User: Which surface of BetI, an HTH-type transcriptional regulator from Alphaproteobacteria, does this 73-residue minibinder cover?

Target: MALTKISDIRRRELRRAAVEVMKREGAAGTTLEKVAQEAGASKGIVLHYFRNKQELFEEAMREANAGLRDDVVRRLKKARSPIERIWAIVEANLGEDVFKPPHGHAWLSLCAEAPREPQLARLQSIFHARMHSNLMSGFRSLVPHSQAERLSLSMSALIDGLWVRLGIGDRTMTSSTATSLARDLLTNALPTIAIPDVTKCEQ

Starting binder: MRRDFSFYNVIDDYLLDNFEDLEPKEVVQIEDFLLEILGFDVSKESFFKELKEIGDLSDERLDALWELYERFR

Advisor: It covers a mostly helical, arginine-rich surface. Binder helix 1 meets target Arg11, Arg15, Arg62 and Arg69, the next loop touches target Arg122, and helix 2 lies across target Ile126 and Arg130. All structures here are predicted, and the binding outcomes are computed from them, not measured.

User: With that binder as the baseline, what do p.Phe5Arg, p.Asp17Ala and p.Asp32Ala do?

Advisor: This mutant is predicted to bind much more weakly. It cannot be placed reliably on BetI. The alanines remove groups that bridge to target Arg11 and Arg62 and hydrogen-bond to target Ser133, which may explain the loss.

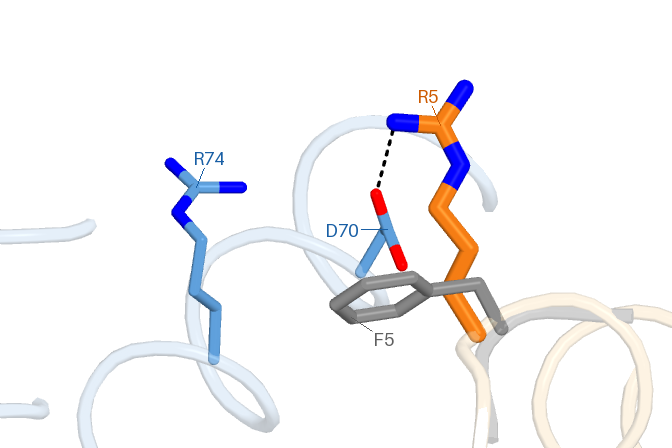
The p.Phe5Arg swap, with the old side chain gray, the new one orange, and target Asp70 and Arg74 blue. Throughout, dashed lines are the polar contacts of just the one model drawn; some don't hold up in repeat predictions, and the text doesn't count them.

User: What about p.Phe5Glu with p.Asn9Asp?

Advisor: Predicted binding is essentially unchanged. In helix 1, Glu5 and Asp9 form salt bridges with target Arg12 and Arg69, respectively. However, Asp9 sits near the like-charged target Asp70 and binder Glu31 loses target Arg69, so the effects may cancel.

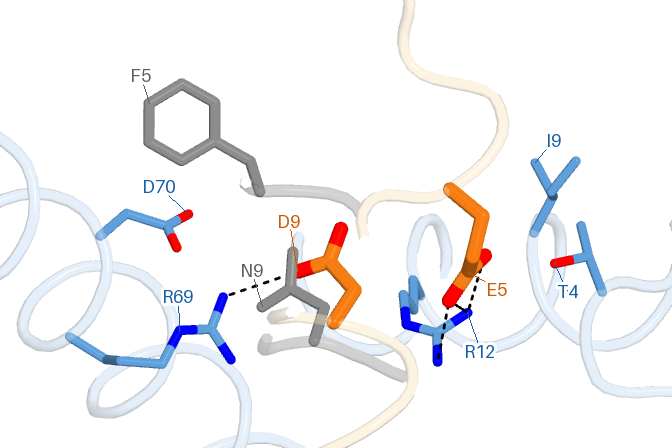
The p.Phe5Glu and p.Asn9Asp swaps near target Arg12, Arg69 and Asp70, with the old binder overlaid on the new pose.

User: And p.Met1Ser, p.Leu22Asp and p.Glu31Gln?

Advisor: Predicted binding is sharply reduced. In helix 2, Glu31 bridges to target Arg69 and Arg130, whereas neutral Gln31 only hydrogen-bonds to Arg130. Lost charge pairing is a plausible cause, since binder Asp22 keeps the backbone bond to target Arg122 and Ser1 makes no lasting contact.

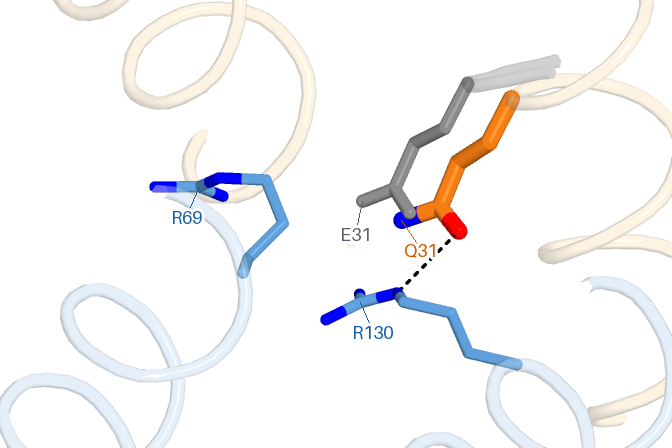
The p.Glu31Gln swap beside target Arg69 and Arg130.

User: How do p.Phe5Val and p.Asp32Pro fare?

Advisor: The mutant is far less likely to bind, by the model. No dependable bound arrangement emerges. Proline cannot reproduce binder Asp32's hydrogen bond to target Ser133, and it may distort helix 2.

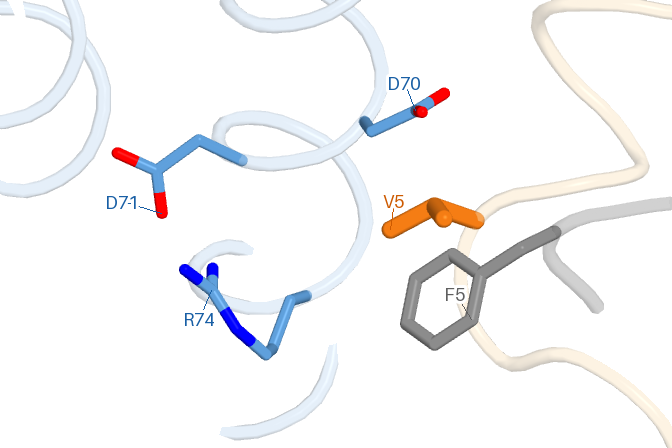
The p.Phe5Val swap with target Asp70, Asp71 and Arg74.

User: What happens with p.Ser6Met, p.Tyr8Met and p.Glu20Pro?

Advisor: This mutant is predicted to bind more tightly and becomes the baseline. The binder loop gains a backbone hydrogen bond from Pro20 to target Arg122, perhaps because proline restricts its shape. Binder Met6 has no stable partner, and Met8 only grazes target Arg69, where tyrosine rests against both Arg69 and Val73. No single swap can take the credit.

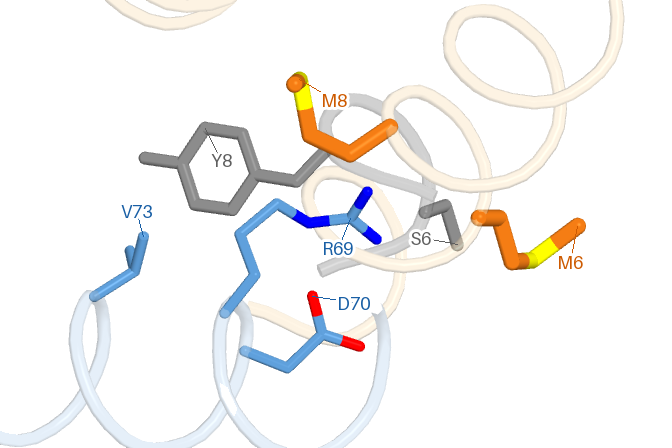
The p.Tyr8Met and p.Ser6Met swaps with target Arg69, Asp70 and Val73.

User: What about p.Leu16Phe, p.Leu22Tyr and p.Pro24Asp?

Advisor: The combination is predicted to be strongly deleterious. Binder Phe16 reaches more target residues than leucine, and Asp24 pairs with target Arg122. Yet the binder loses Pro20's bond to Arg122, Asp17's bridge to target Arg11 and Val27's contact with target Ile126. The larger rings may unsettle the surrounding fit.

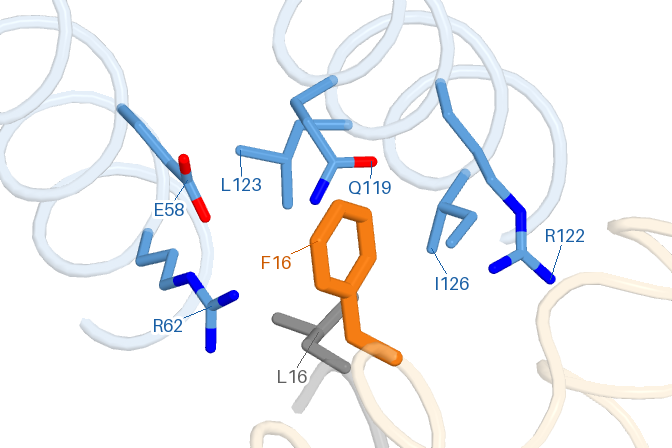
The p.Leu16Phe swap among target Arg62, Gln119, Arg122, Leu123 and Ile126.

User: And p.Leu22Tyr alongside p.Asp4Leu and p.Phe5Lys?

Advisor: Predicted binding is reduced. Binder Leu4 gives up aspartate's salt bridge to target Lys77, while Lys5 trades packing against target Asp70 and Arg74 for a bridge to Asp70. The binder's Pro20 bond and Asp17's link to target Arg11 vanish again, possibly through the shared tyrosine.

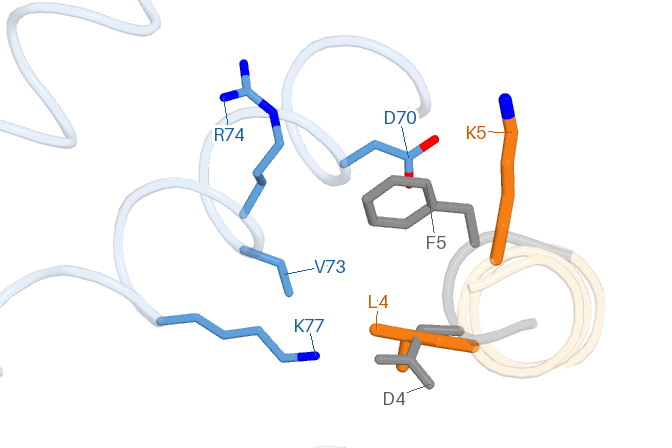
The p.Phe5Lys and p.Asp4Leu swaps near target Asp70, Val73, Arg74 and Lys77.

User: What do p.Phe5Asp and p.Asp12Glu do?

Advisor: Predicted binding is improved, and both swaps join the baseline. Binder Asp5 forms a salt bridge with target Arg74, despite lying near target Asp70. The longer binder Glu12 keeps the bridge to target Arg69. Either the added charge pair or the extra reach could help.

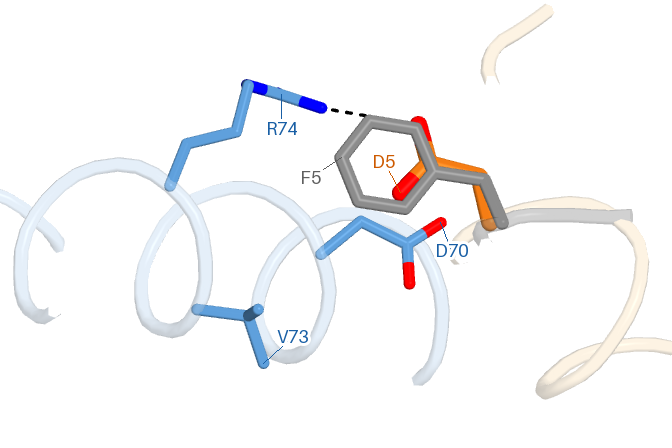
The p.Phe5Asp swap beside target Asp70, Val73 and Arg74.

User: How about p.Glu12Asp with p.Pro24Ile?

Advisor: The mutant is predicted to bind far more weakly. Binder Asp12 adds a bridge to target Arg130 and Ile24 adds contact with target Arg122, but binder Phe19 loses its backbone bond to Arg122. These contacts hardly explain so large a drop; proline may help shape the start of helix 2.

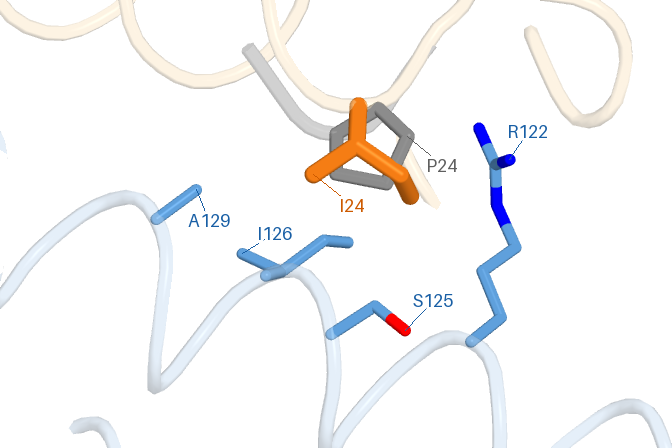
The p.Pro24Ile swap with target Arg122, Ser125 and Ile126.

User: And p.Asp5Arg with p.Met8Ala?

Advisor: This pair is predicted to be deleterious. Binder Arg5 still touches target Asp70 but cannot pair with the positive target Arg74. Binder Ala8 retains contact with target Arg69, while Leu35 leaves target Val73. The charge reversal may contribute.

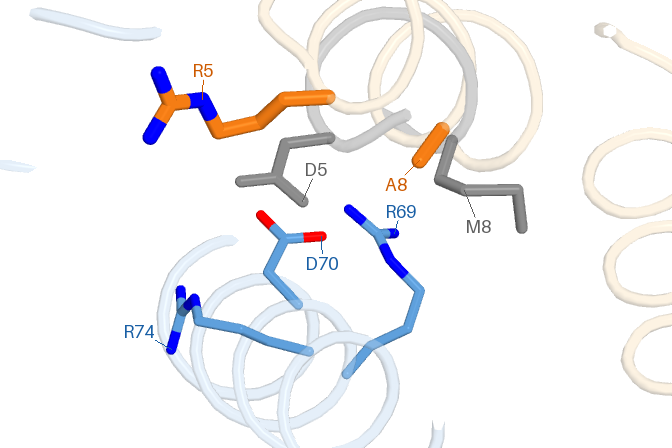
The p.Asp5Arg and p.Met8Ala swaps near target Arg69, Asp70 and Arg74.

User: What follows from p.Asp13Tyr, p.Phe19Lys and p.Glu31Gln?

Advisor: By the model, this mutant is much less likely to bind. Binder Tyr13 replaces salt bridges to target Arg15 and Arg62 with packing against Arg62 and a hydrogen bond to target Glu59. Binder Lys19 loses the backbone bond to target Arg122, and Gln31 again only hydrogen-bonds to target Arg130. These losses probably add up.

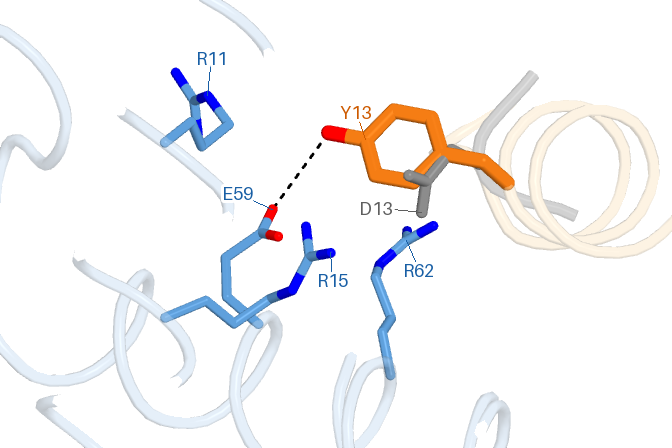
The p.Asp13Tyr swap among target Arg15, Glu59 and Arg62.

User: What about p.Asp4Glu, p.Asp13Glu and p.Phe19Met?

Advisor: Together they are predicted to be neutral, so the baseline stays. Both binder acids keep their partners, with Glu13 also reaching target Arg11, and Met19 preserves the backbone bond to target Arg122. Charge seems more important than length at these two acidic positions.

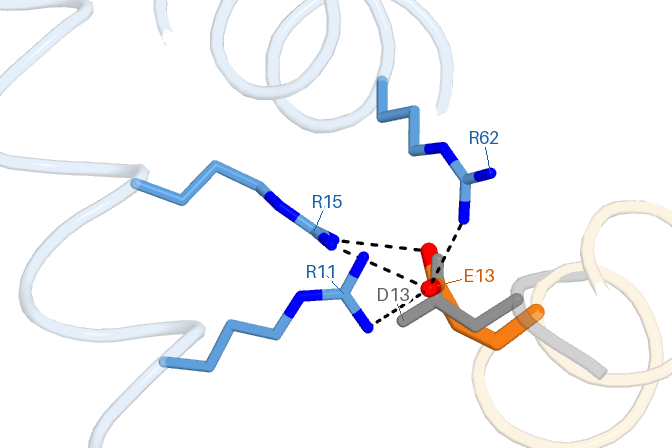
The p.Asp13Glu swap with target Arg11, Arg15 and Arg62.

User: How do p.Arg2Trp and p.Asp17Gln compare?

Advisor: Predicted binding is greatly reduced. Binder Trp2 loses arginine's contact with target Arg74, and Gln17 loses the bridges to target Arg11 and Arg62. An uncharged amide is probably a poor substitute for an acid between two arginines.

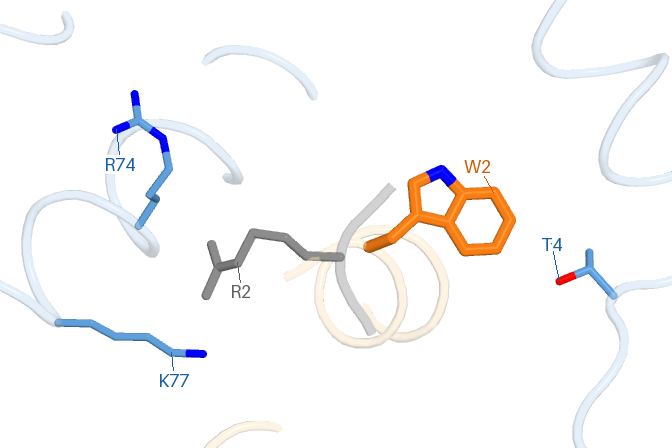
The p.Arg2Trp swap with target Thr4, Arg74 and Lys77.

User: And p.Asp17Trp with p.Lys25Ile?

Advisor: This mutant is predicted to bind much more weakly. Binder Trp17 forfeits the same two bridges, while position 25 only brushes target Ala129 with either side chain. That again implicates binder Asp17, although no mutant changes it alone.

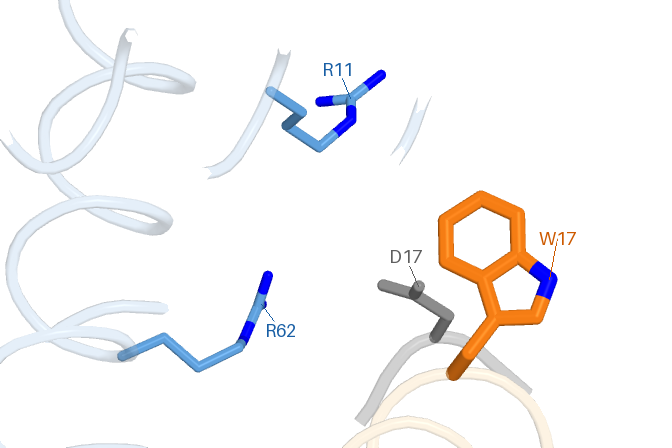
The p.Asp17Trp swap near target Arg11 and Arg62.

User: What do p.Pro20Tyr and p.Val27Leu do?

Advisor: They are predicted to be deleterious. Binder Leu27 rests on target Ile126 as valine does, but Tyr20 loses the backbone bond to target Arg122. This fits the idea that proline holds the loop in a useful shape.

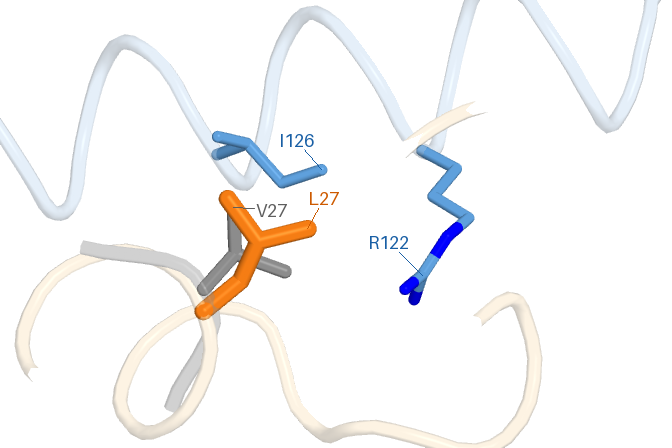
The p.Val27Leu swap beside target Arg122 and Ile126.

User: What about p.Asn9Arg and p.Asp32Asn?

Advisor: The pair is predicted to be beneficial and enters the baseline. Where binder Asn9 hydrogen-bonds to target Arg69, Arg9 lies against target Ala66 and bridges to target Glu63 and Asp70. Reaching both acids may outweigh repulsion from target Arg16 and Arg69. Binder Asn32 exchanges a bridge to target Arg130 for a hydrogen bond to target Ser133, and binder Glu31 regains Arg69, so either swap could contribute.

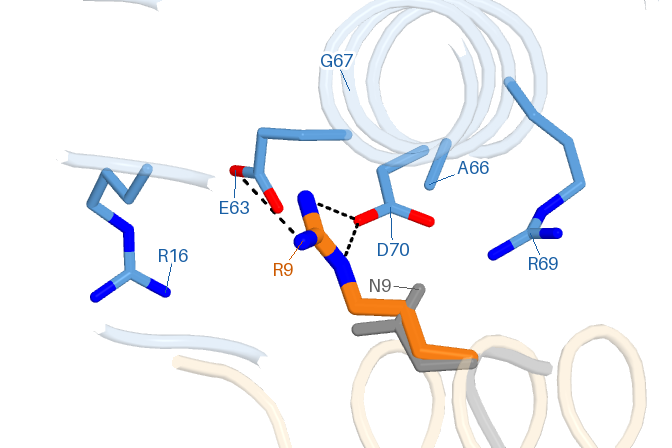
The p.Asn9Arg swap among target Arg16, Glu63, Ala66, Arg69 and Asp70.

User: And p.Asp4Glu with p.Gly55Ala?

Advisor: Predicted binding is about the same, and neither swap is kept. Binder Glu4 maintains the bridge to target Lys77, while position 55, in helix 3, has no persistent target contact either way.

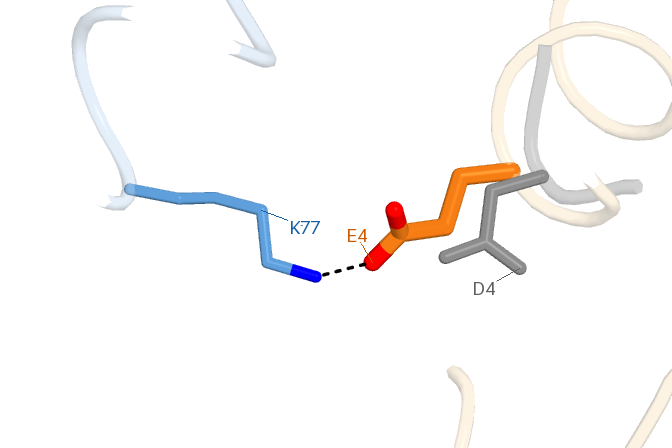
The p.Asp4Glu swap beside target Lys77.

User: Which design is best overall, and what does BetI want from a binder?

Advisor: The best carries p.Phe5Asp, p.Ser6Met, p.Tyr8Met, p.Asn9Arg, p.Asp12Glu, p.Glu20Pro and p.Asp32Asn. It is predicted to bind far more tightly than the start, with a confidently modelled interface.

Final binder: MRRDDMFMRVIEDYLLDNFPDLEPKEVVQIENFLLEILGFDVSKESFFKELKEIGDLSDERLDALWELYERFR

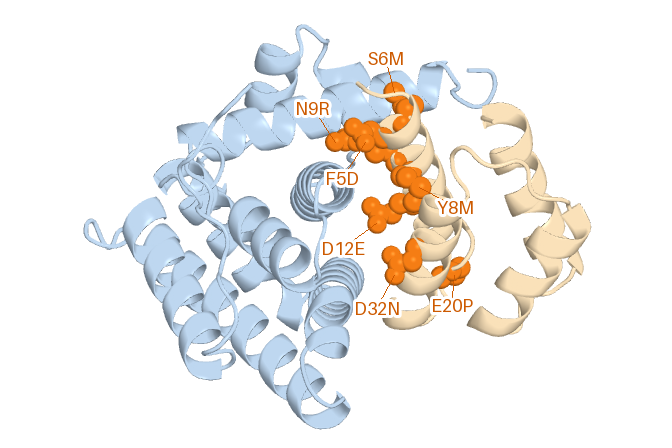
The final complex, with the target pale blue, the binder pale orange and side chains that differ from the start as orange spheres.

The predictions favor acids at binder positions 4, 12, 13, 17 and 31, facing the target's arginines and Lys77. They also favor Asp5, an Arg9 that reaches the target's two nearby acids, and a small polar residue at 32. Binder Leu16, Pro24, Val27 and Val28 supply compact nonpolar packing, while the Pro20 loop offers its backbone to target Arg122.

Because the swaps come in groups, these preferences are inferences. They argue against neutralizing binder positions 13, 17 or 31, placing a positive charge at 5, putting proline at 32, or replacing Pro20, Leu22 or Pro24, even when the replacement adds contacts.